Biochemist: Which surface of the target, cytochrome c from Magnetovibrio, does this minibinder cover?

Structural biologist: A helical face and the glycine-rich loop beside it, using its third and fourth helices. The structures and effects I describe are a model's predictions, plausible but never measured.

Biochemist: Here is the target: MKKSSLFVCLISALVMHGSWVSTAVAEDDREAIFVSREQRDLVLEDMRNFLVAVQDIVLAMADGDMATVSDVARAMGPGKGRGMGMGMDMPMEFRQMGRGTHVAFVELAQAADMGSEGVIADLGTLMSNCTGCHVTYKFVIKQ

And the starting binder: MTQEKKDQAYEFMKAWLRGKFGDEGAQELIDILDAAFEKYGDDLDDVLDALEEEAFDADPDYVRPTLDLWNAVDKFVESIQ

In silico complex, binder last:
Amino acid sequence: MKKSSLFVCLISALVMHGSWVSTAVAEDDREAIFVSREQRDLVLEDMRNFLVAVQDIVLAMADGDMATVSDVARAMGPGKGRGMGMGMDMPMEFRQMGRGTHVAFVELAQAADMGSEGVIADLGTLMSNCTGCHVTYKFVIKQ
Amino acid sequence: MTQEKKDQAYEFMKAWLRGKFGDEGAQELIDILDAAFEKYGDDLDDVLDALEEEAFDADPDYVRPTLDLWNAVDKFVESIQ
């Protein structure tokens, strides 16, 4: 019924030992893209917009609604996202990937206009741009 | 960039488009490019952004060629540094 003070002492010792353990963070060997905090935030907004577009496309495909697939995908065309296509102070490779993703969305819209056959495979190919970049590159905030 | 290098990039872009589409076939994109240089000629990135957006508005089939042109311009500009 008593002796809960022993549990408190053991918990405190574990916490104190945990405080002294070096926090070894796994090294991220991905290629760095040097960005300002503002540039990163604009890119992350574009990434959220792309993810919402992919979701809406998948749901439209499930309904057989190729007109909605086309409309959603076309809305992601050039001039619709500013973070990934921003000026020369973004790395060239990053800007090229951003433009390529926007073009891939337009090409998906054109495929959807031509019919439903193979459109899900075209979406999979589009999404390989997402995974290819995300496994290759990391952001590093510059001063 | 110097004005000389901007002029070289402009001539490169026109030659590229003519090689891709033929002289008559390239004319719409060259007209868009000329308008972009008139408005944004101080900044090649702004020219290329305007070309990409206006070309897409004119014909969605232009999106792939304008991406290919942008990539070719990047290599060209690097080569004349």

Would the binder's p.Glu52Ile variant bind the target more weakly than the starting design, or more strongly?

Structural biologist: Probably neither; they are predicted to be roughly equal. Glu52, in helix 3, lies against the target's Pro78 and forms a salt bridge with its Arg99. Isoleucine keeps only the proline contact. The binder's Asp49 also lets go of Arg99 while its Asp74 picks it up, which may compensate. The starting design remains the running best.

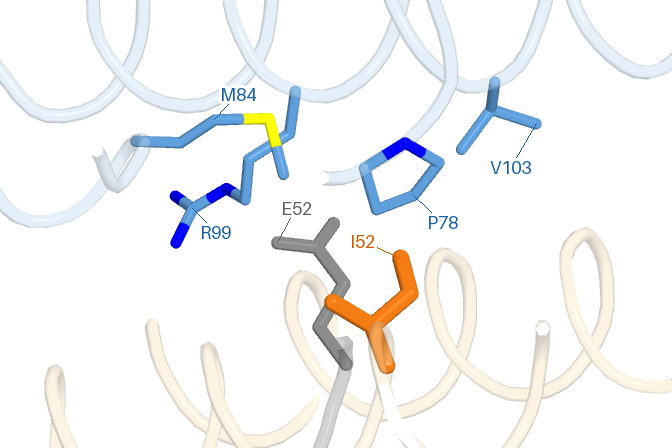
The p.Glu52Ile mutation near target Pro78, Met84, Arg99 and Val103, with the old side chain gray, the new one orange and target residues blue. The close-ups each come from a single predicted structure, whose polar contacts are dashed; the text goes by what most predictions agree on, which may be fewer bonds.

Biochemist: Is binding lost with p.Asp49Trp and p.Val63Met together?

Structural biologist: Yes, predicted binding declines, so neither is kept. In helix 3, Trp49 trades the aspartate's salt bridge with target Arg99 for contact with target Gly83 and His102. In helix 4, Met63 touches the target's Pro78, Val103 and Val106, as valine does. This pair alone cannot tell us which mutation costs more.

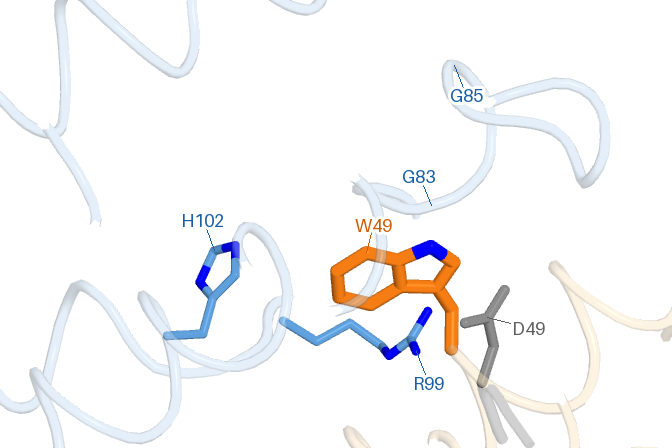
The p.Asp49Trp mutation with target Gly83, Gly85, Arg99 and His102.

Biochemist: With p.Glu53Val, is binding tightened or loosened?

Structural biologist: Seemingly neither, in the model. Both side chains rest against Gly79 in the target's loop, so the glutamate's charge appears dispensable here. The running best is unchanged.

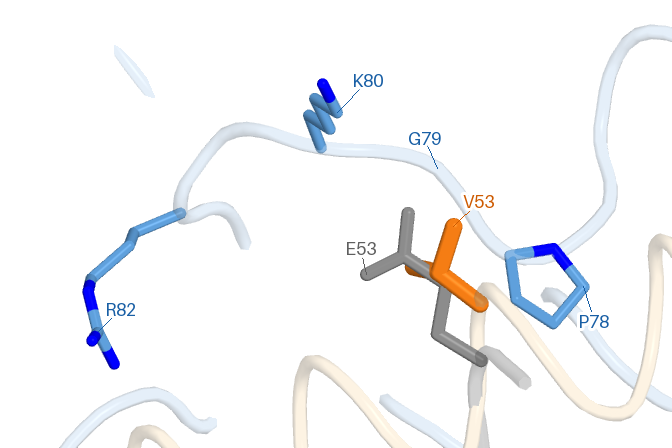
The p.Glu53Val mutation with target Pro78, Gly79, Lys80 and Arg82.

Biochemist: I need a binder at least as good as the running best. Does p.Leu67Phe clear that bar?

Structural biologist: Yes, it is predicted to surpass it, and becomes the running best. Position 67, in helix 4, faces the target's Arg99, Gly100 and Val103 with either residue. Glycine has no side chain and leaves a hollow on a helix, which a broad ring plausibly fills better. Elsewhere, the binder's Phe56 gains contact with target Arg74, and its Leu44 with target Met88.

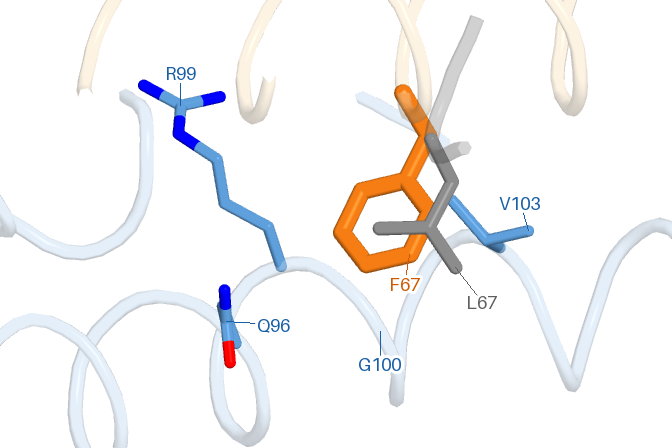
The p.Leu67Phe mutation with target Gln96, Arg99, Gly100 and Val103.

Biochemist: Say what p.Val77Leu does to the interaction.

Structural biologist: Nothing notable; the modelled interaction holds. Val77, late in helix 4, leans on the target's Met88, whereas leucine only grazes it. That contact seems to matter little, and valine stays.

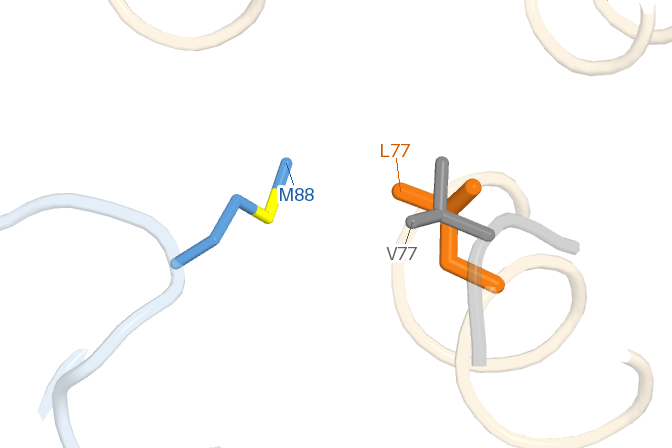
The p.Val77Leu mutation with target Met88.

Biochemist: Would p.Phe56Val bind more weakly than the running best, or more strongly?

Structural biologist: More weakly, the model suggests. From helix 3, Phe56 spans the target's Arg74, Gly77, Pro78 and Val106. Valine reaches only Val106, and the binder's Val63 loses target Pro78 as well. New salt bridges from binder Glu53 and Asp57 to target Lys80 apparently cannot replace the ring's coverage, so Phe56 is retained.

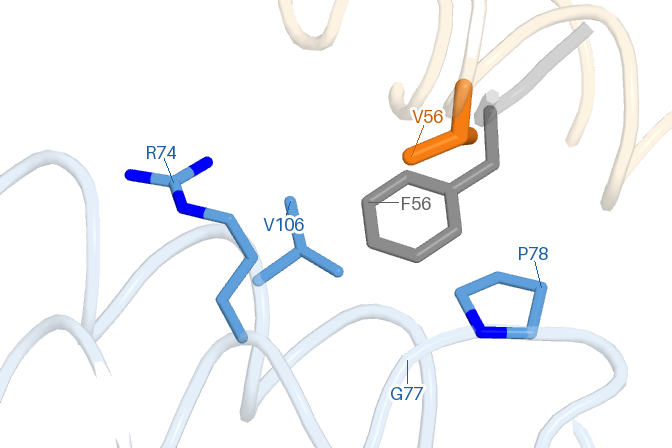
The p.Phe56Val mutation with target Arg74, Gly77, Pro78 and Val106.

Biochemist: Is binding lost with p.Phe67Gln?

Structural biologist: Yes, it is expected to decline. Glutamine still meets the target's Arg99 and Val103 and adds a hydrogen bond to the backbone of its Gln96, but leaves Gly100 uncovered. I infer that nonpolar coverage is worth more here than that bond, though the salt bridges to Arg99 also rearrange. Phe67 stays.

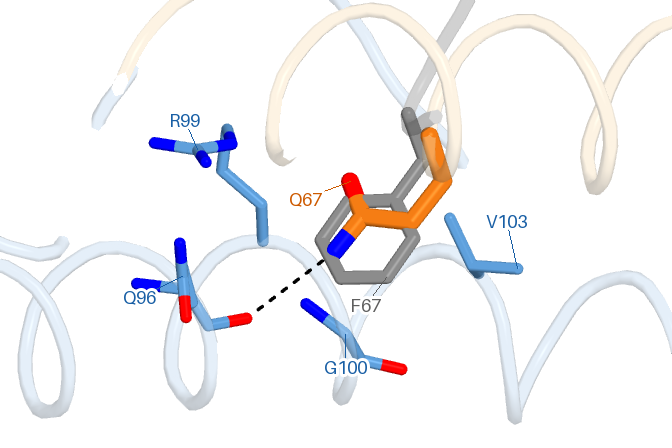
The p.Phe67Gln mutation with target Gln96, Arg99, Gly100 and Val103.

Biochemist: Does p.Asp61Leu tighten binding or loosen it?

Structural biologist: Neither, by the look of the prediction. Asp61, early in helix 4, hydrogen-bonds to the target's Gln110, which leucine merely brushes. Such a bond may be worth little because water can substitute for it. The running best keeps its aspartate.

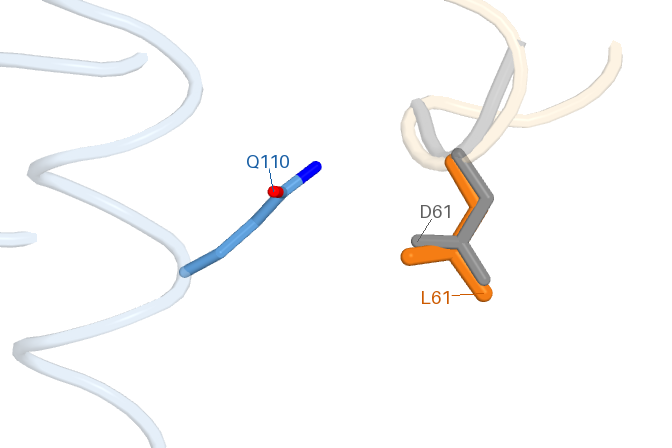
The p.Asp61Leu mutation with target Gln110.

Biochemist: Does p.Glu52His at least match the running best?

Structural biologist: Yes, it surpasses it in the prediction and takes its place. Histidine keeps the contact with target Pro78 and gives up the salt bridge to target Arg99, which again passes from binder Asp49 to binder Asp74. Isoleucine makes similar changes without a gain, so the contacts don't fully explain this. Perhaps a flat ring sits better against proline.

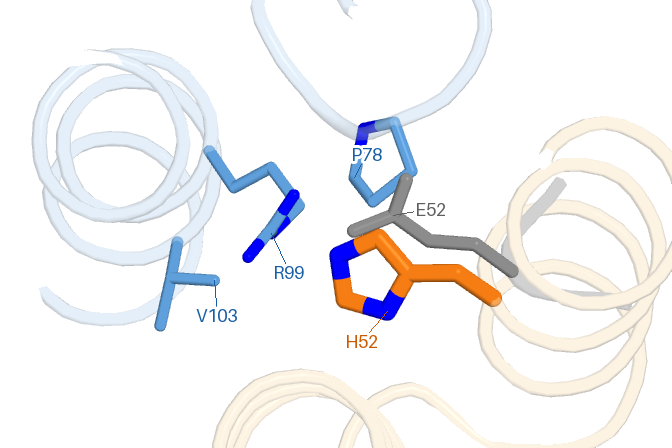
The p.Glu52His mutation with target Pro78, Arg99 and Val103.

Biochemist: Say what p.Val63Met does by itself.

Structural biologist: It loosens the predicted interaction greatly, and is dropped. Methionine meets the same target residues as valine: Pro78, Val103 and Val106. But binder Phe56 loses target Gly77, and binder Asp61 loses its bond to target Gln110, just as in the earlier variant carrying Met63. The longer chain probably overfills a snug site and displaces its neighbours.

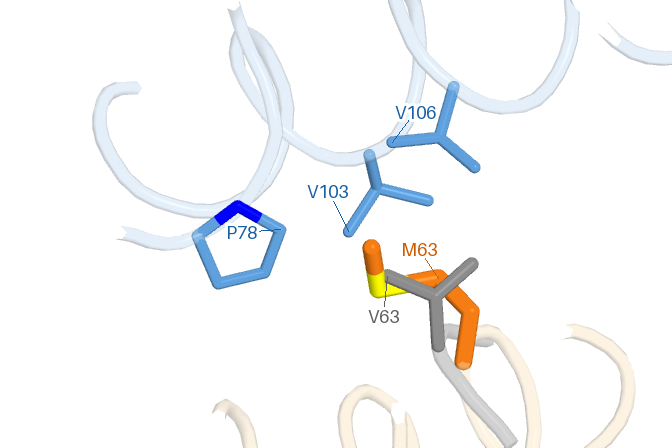
The p.Val63Met mutation with target Pro78, Val103 and Val106.

Biochemist: Would p.Phe67Val be weaker or stronger than the running best?

Structural biologist: Weaker, most likely. Valine retains the target's Arg99 and Val103 but, like glutamine, misses Gly100. Being nonpolar is seemingly not enough without the reach, and phenylalanine stays.

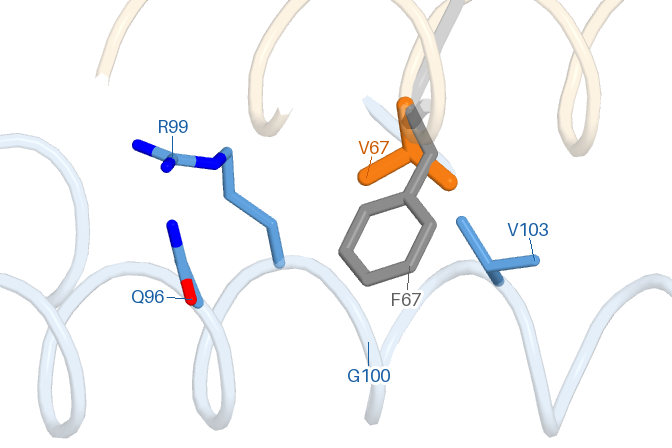
The p.Phe67Val mutation with target Gln96, Arg99, Gly100 and Val103.

Biochemist: Is binding lost when p.His52Phe is combined with p.Glu53Val?

Structural biologist: No, predicted binding improves, and both enter the running best. Where histidine touches only the target's Pro78, Phe52 extends to its Arg99 and Val103. Val53 adds Pro78 to the existing contact with target Gly79. Together they plausibly enclose the proline in a more nonpolar setting. Val53 alone is neutral in the starting design, which hints at Phe52, but the two may cooperate.

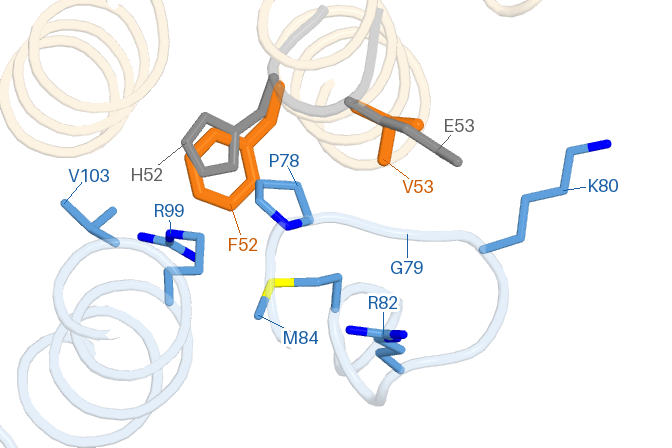
The p.His52Phe and p.Glu53Val mutations with target Pro78, Gly79, Lys80, Arg82, Met84, Arg99 and Val103.

Biochemist: With p.Val53Leu and p.Asp74Tyr, is binding tightened or loosened?

Structural biologist: Greatly loosened, according to the model, so both are discarded. Leu53 keeps valine's contacts with target Pro78 and Gly79. In helix 4, Tyr74 still touches the target's Met92, but forfeits the aspartate's salt bridges to Arg95 and Arg99 and its hydrogen bond to Gln96. The binder's Asp45 and Asp49 take over those arginines, apparently to little avail. I suspect the loss of Asp74, although crowding by leucine cannot be excluded.

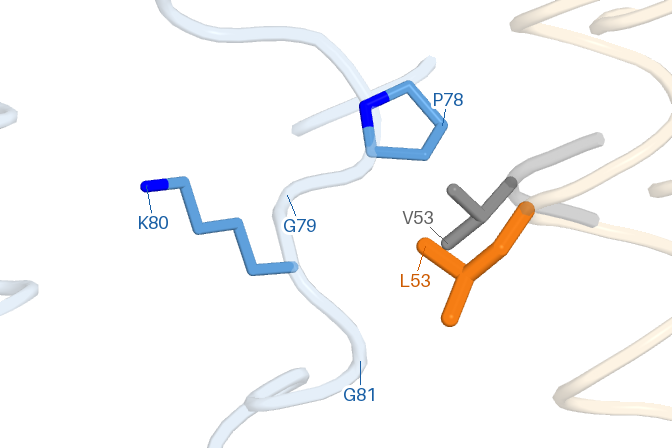
The p.Val53Leu mutation with target Pro78, Gly79, Lys80 and Gly81.

Biochemist: Does p.Lys75His clear the bar set by the running best?

Structural biologist: Yes, it is computed to exceed it, and is carried forward. Lys75, in helix 4, has no lasting contact with the target, while histidine settles against the target's Met92. A compact ring probably offers methionine a better surface than a mobile, charged chain does.

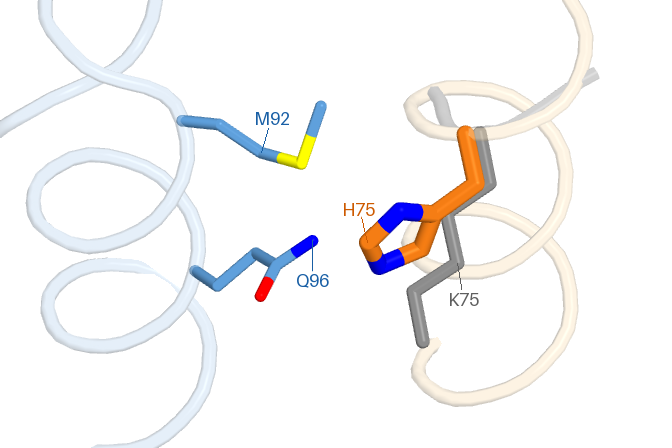
The p.Lys75His mutation with target Met92 and Gln96.

Biochemist: Say what p.Phe67Leu, restoring the original residue, does to the interaction.

Structural biologist: It loosens the modelled interaction, so Phe67 remains. Both residues touch the target's Arg99, Gly100 and Val103, so the difference presumably lies in how fully they cover that patch. Phenylalanine's advantage persists despite the mutations made since.

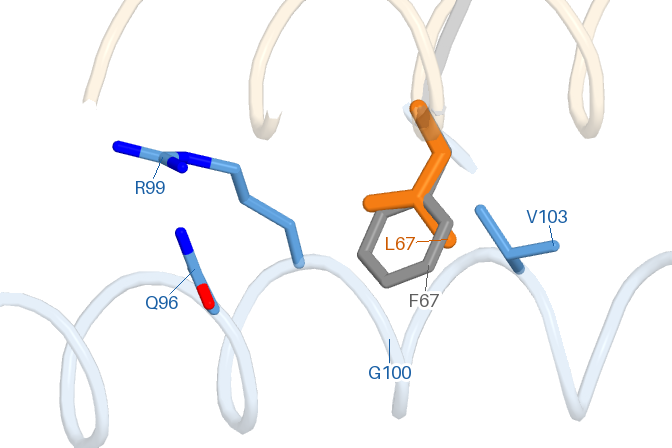
The p.Phe67Leu mutation with target Gln96, Arg99, Gly100 and Val103.

Biochemist: Would p.Trp70Gln bind more weakly or more strongly?

Structural biologist: More weakly, by prediction, and it is not kept. Both residues lie against the target's Arg99 from helix 4, but only tryptophan offers the broad aromatic face that suits an arginine. The binder's Asn71 also loses its hydrogen bond to Arg99, suggesting that the ring helps hold the arginine in place.

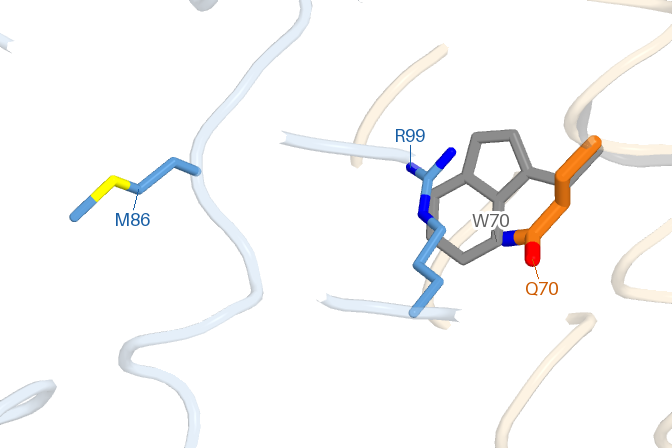
The p.Trp70Gln mutation with target Met86 and Arg99.

Biochemist: Which design is best overall?

Structural biologist: The one carrying p.Glu52Phe, p.Glu53Val, p.Leu67Phe and p.Lys75His. It is predicted to bind far better than the start, with a confidently modelled interface.

Its sequence is: MTQEKKDQAYEFMKAWLRGKFGDEGAQELIDILDAAFEKYGDDLDDVLDALFVEAFDADPDYVRPTFDLWNAVDHFVESIQ

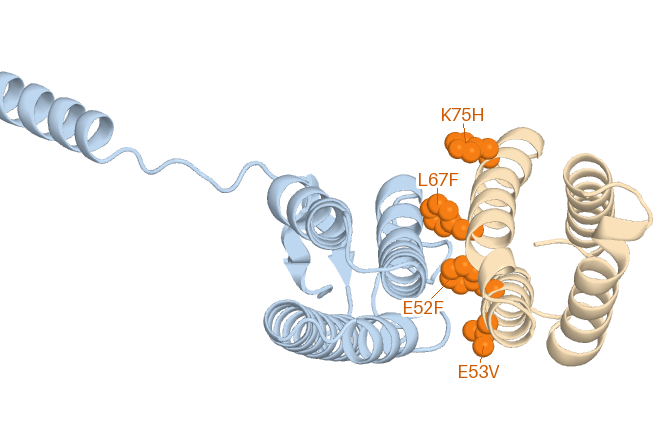
The whole final complex, with the target pale blue, the binder pale orange and side chains that differ from the start as orange spheres.

Biochemist: What does this target want from a binder?

Structural biologist: The predictions favor close nonpolar coverage of the target's Pro78, Gly100, Val103 and Val106. On the binder, that means phenylalanine at 56 and 67, a ring at 52, best as phenylalanine paired with Val53, and a compact valine at 63. They also favor tryptophan at 70 against target Arg99 and histidine at 75 against target Met92. Binder Asp74 looks worth keeping for its bonds to target Arg95, Gln96 and Arg99, though it is never changed alone.

Binder positions 61 and 77 tolerate leucine, and the salt bridge from Glu52 appears expendable. The predictions argue against shrinking the aromatic residues at 56, 67 and 70, putting methionine at 63, or combining Leu53 with Tyr74. Here, extra polar bonds do not seem to make up for a lost ring.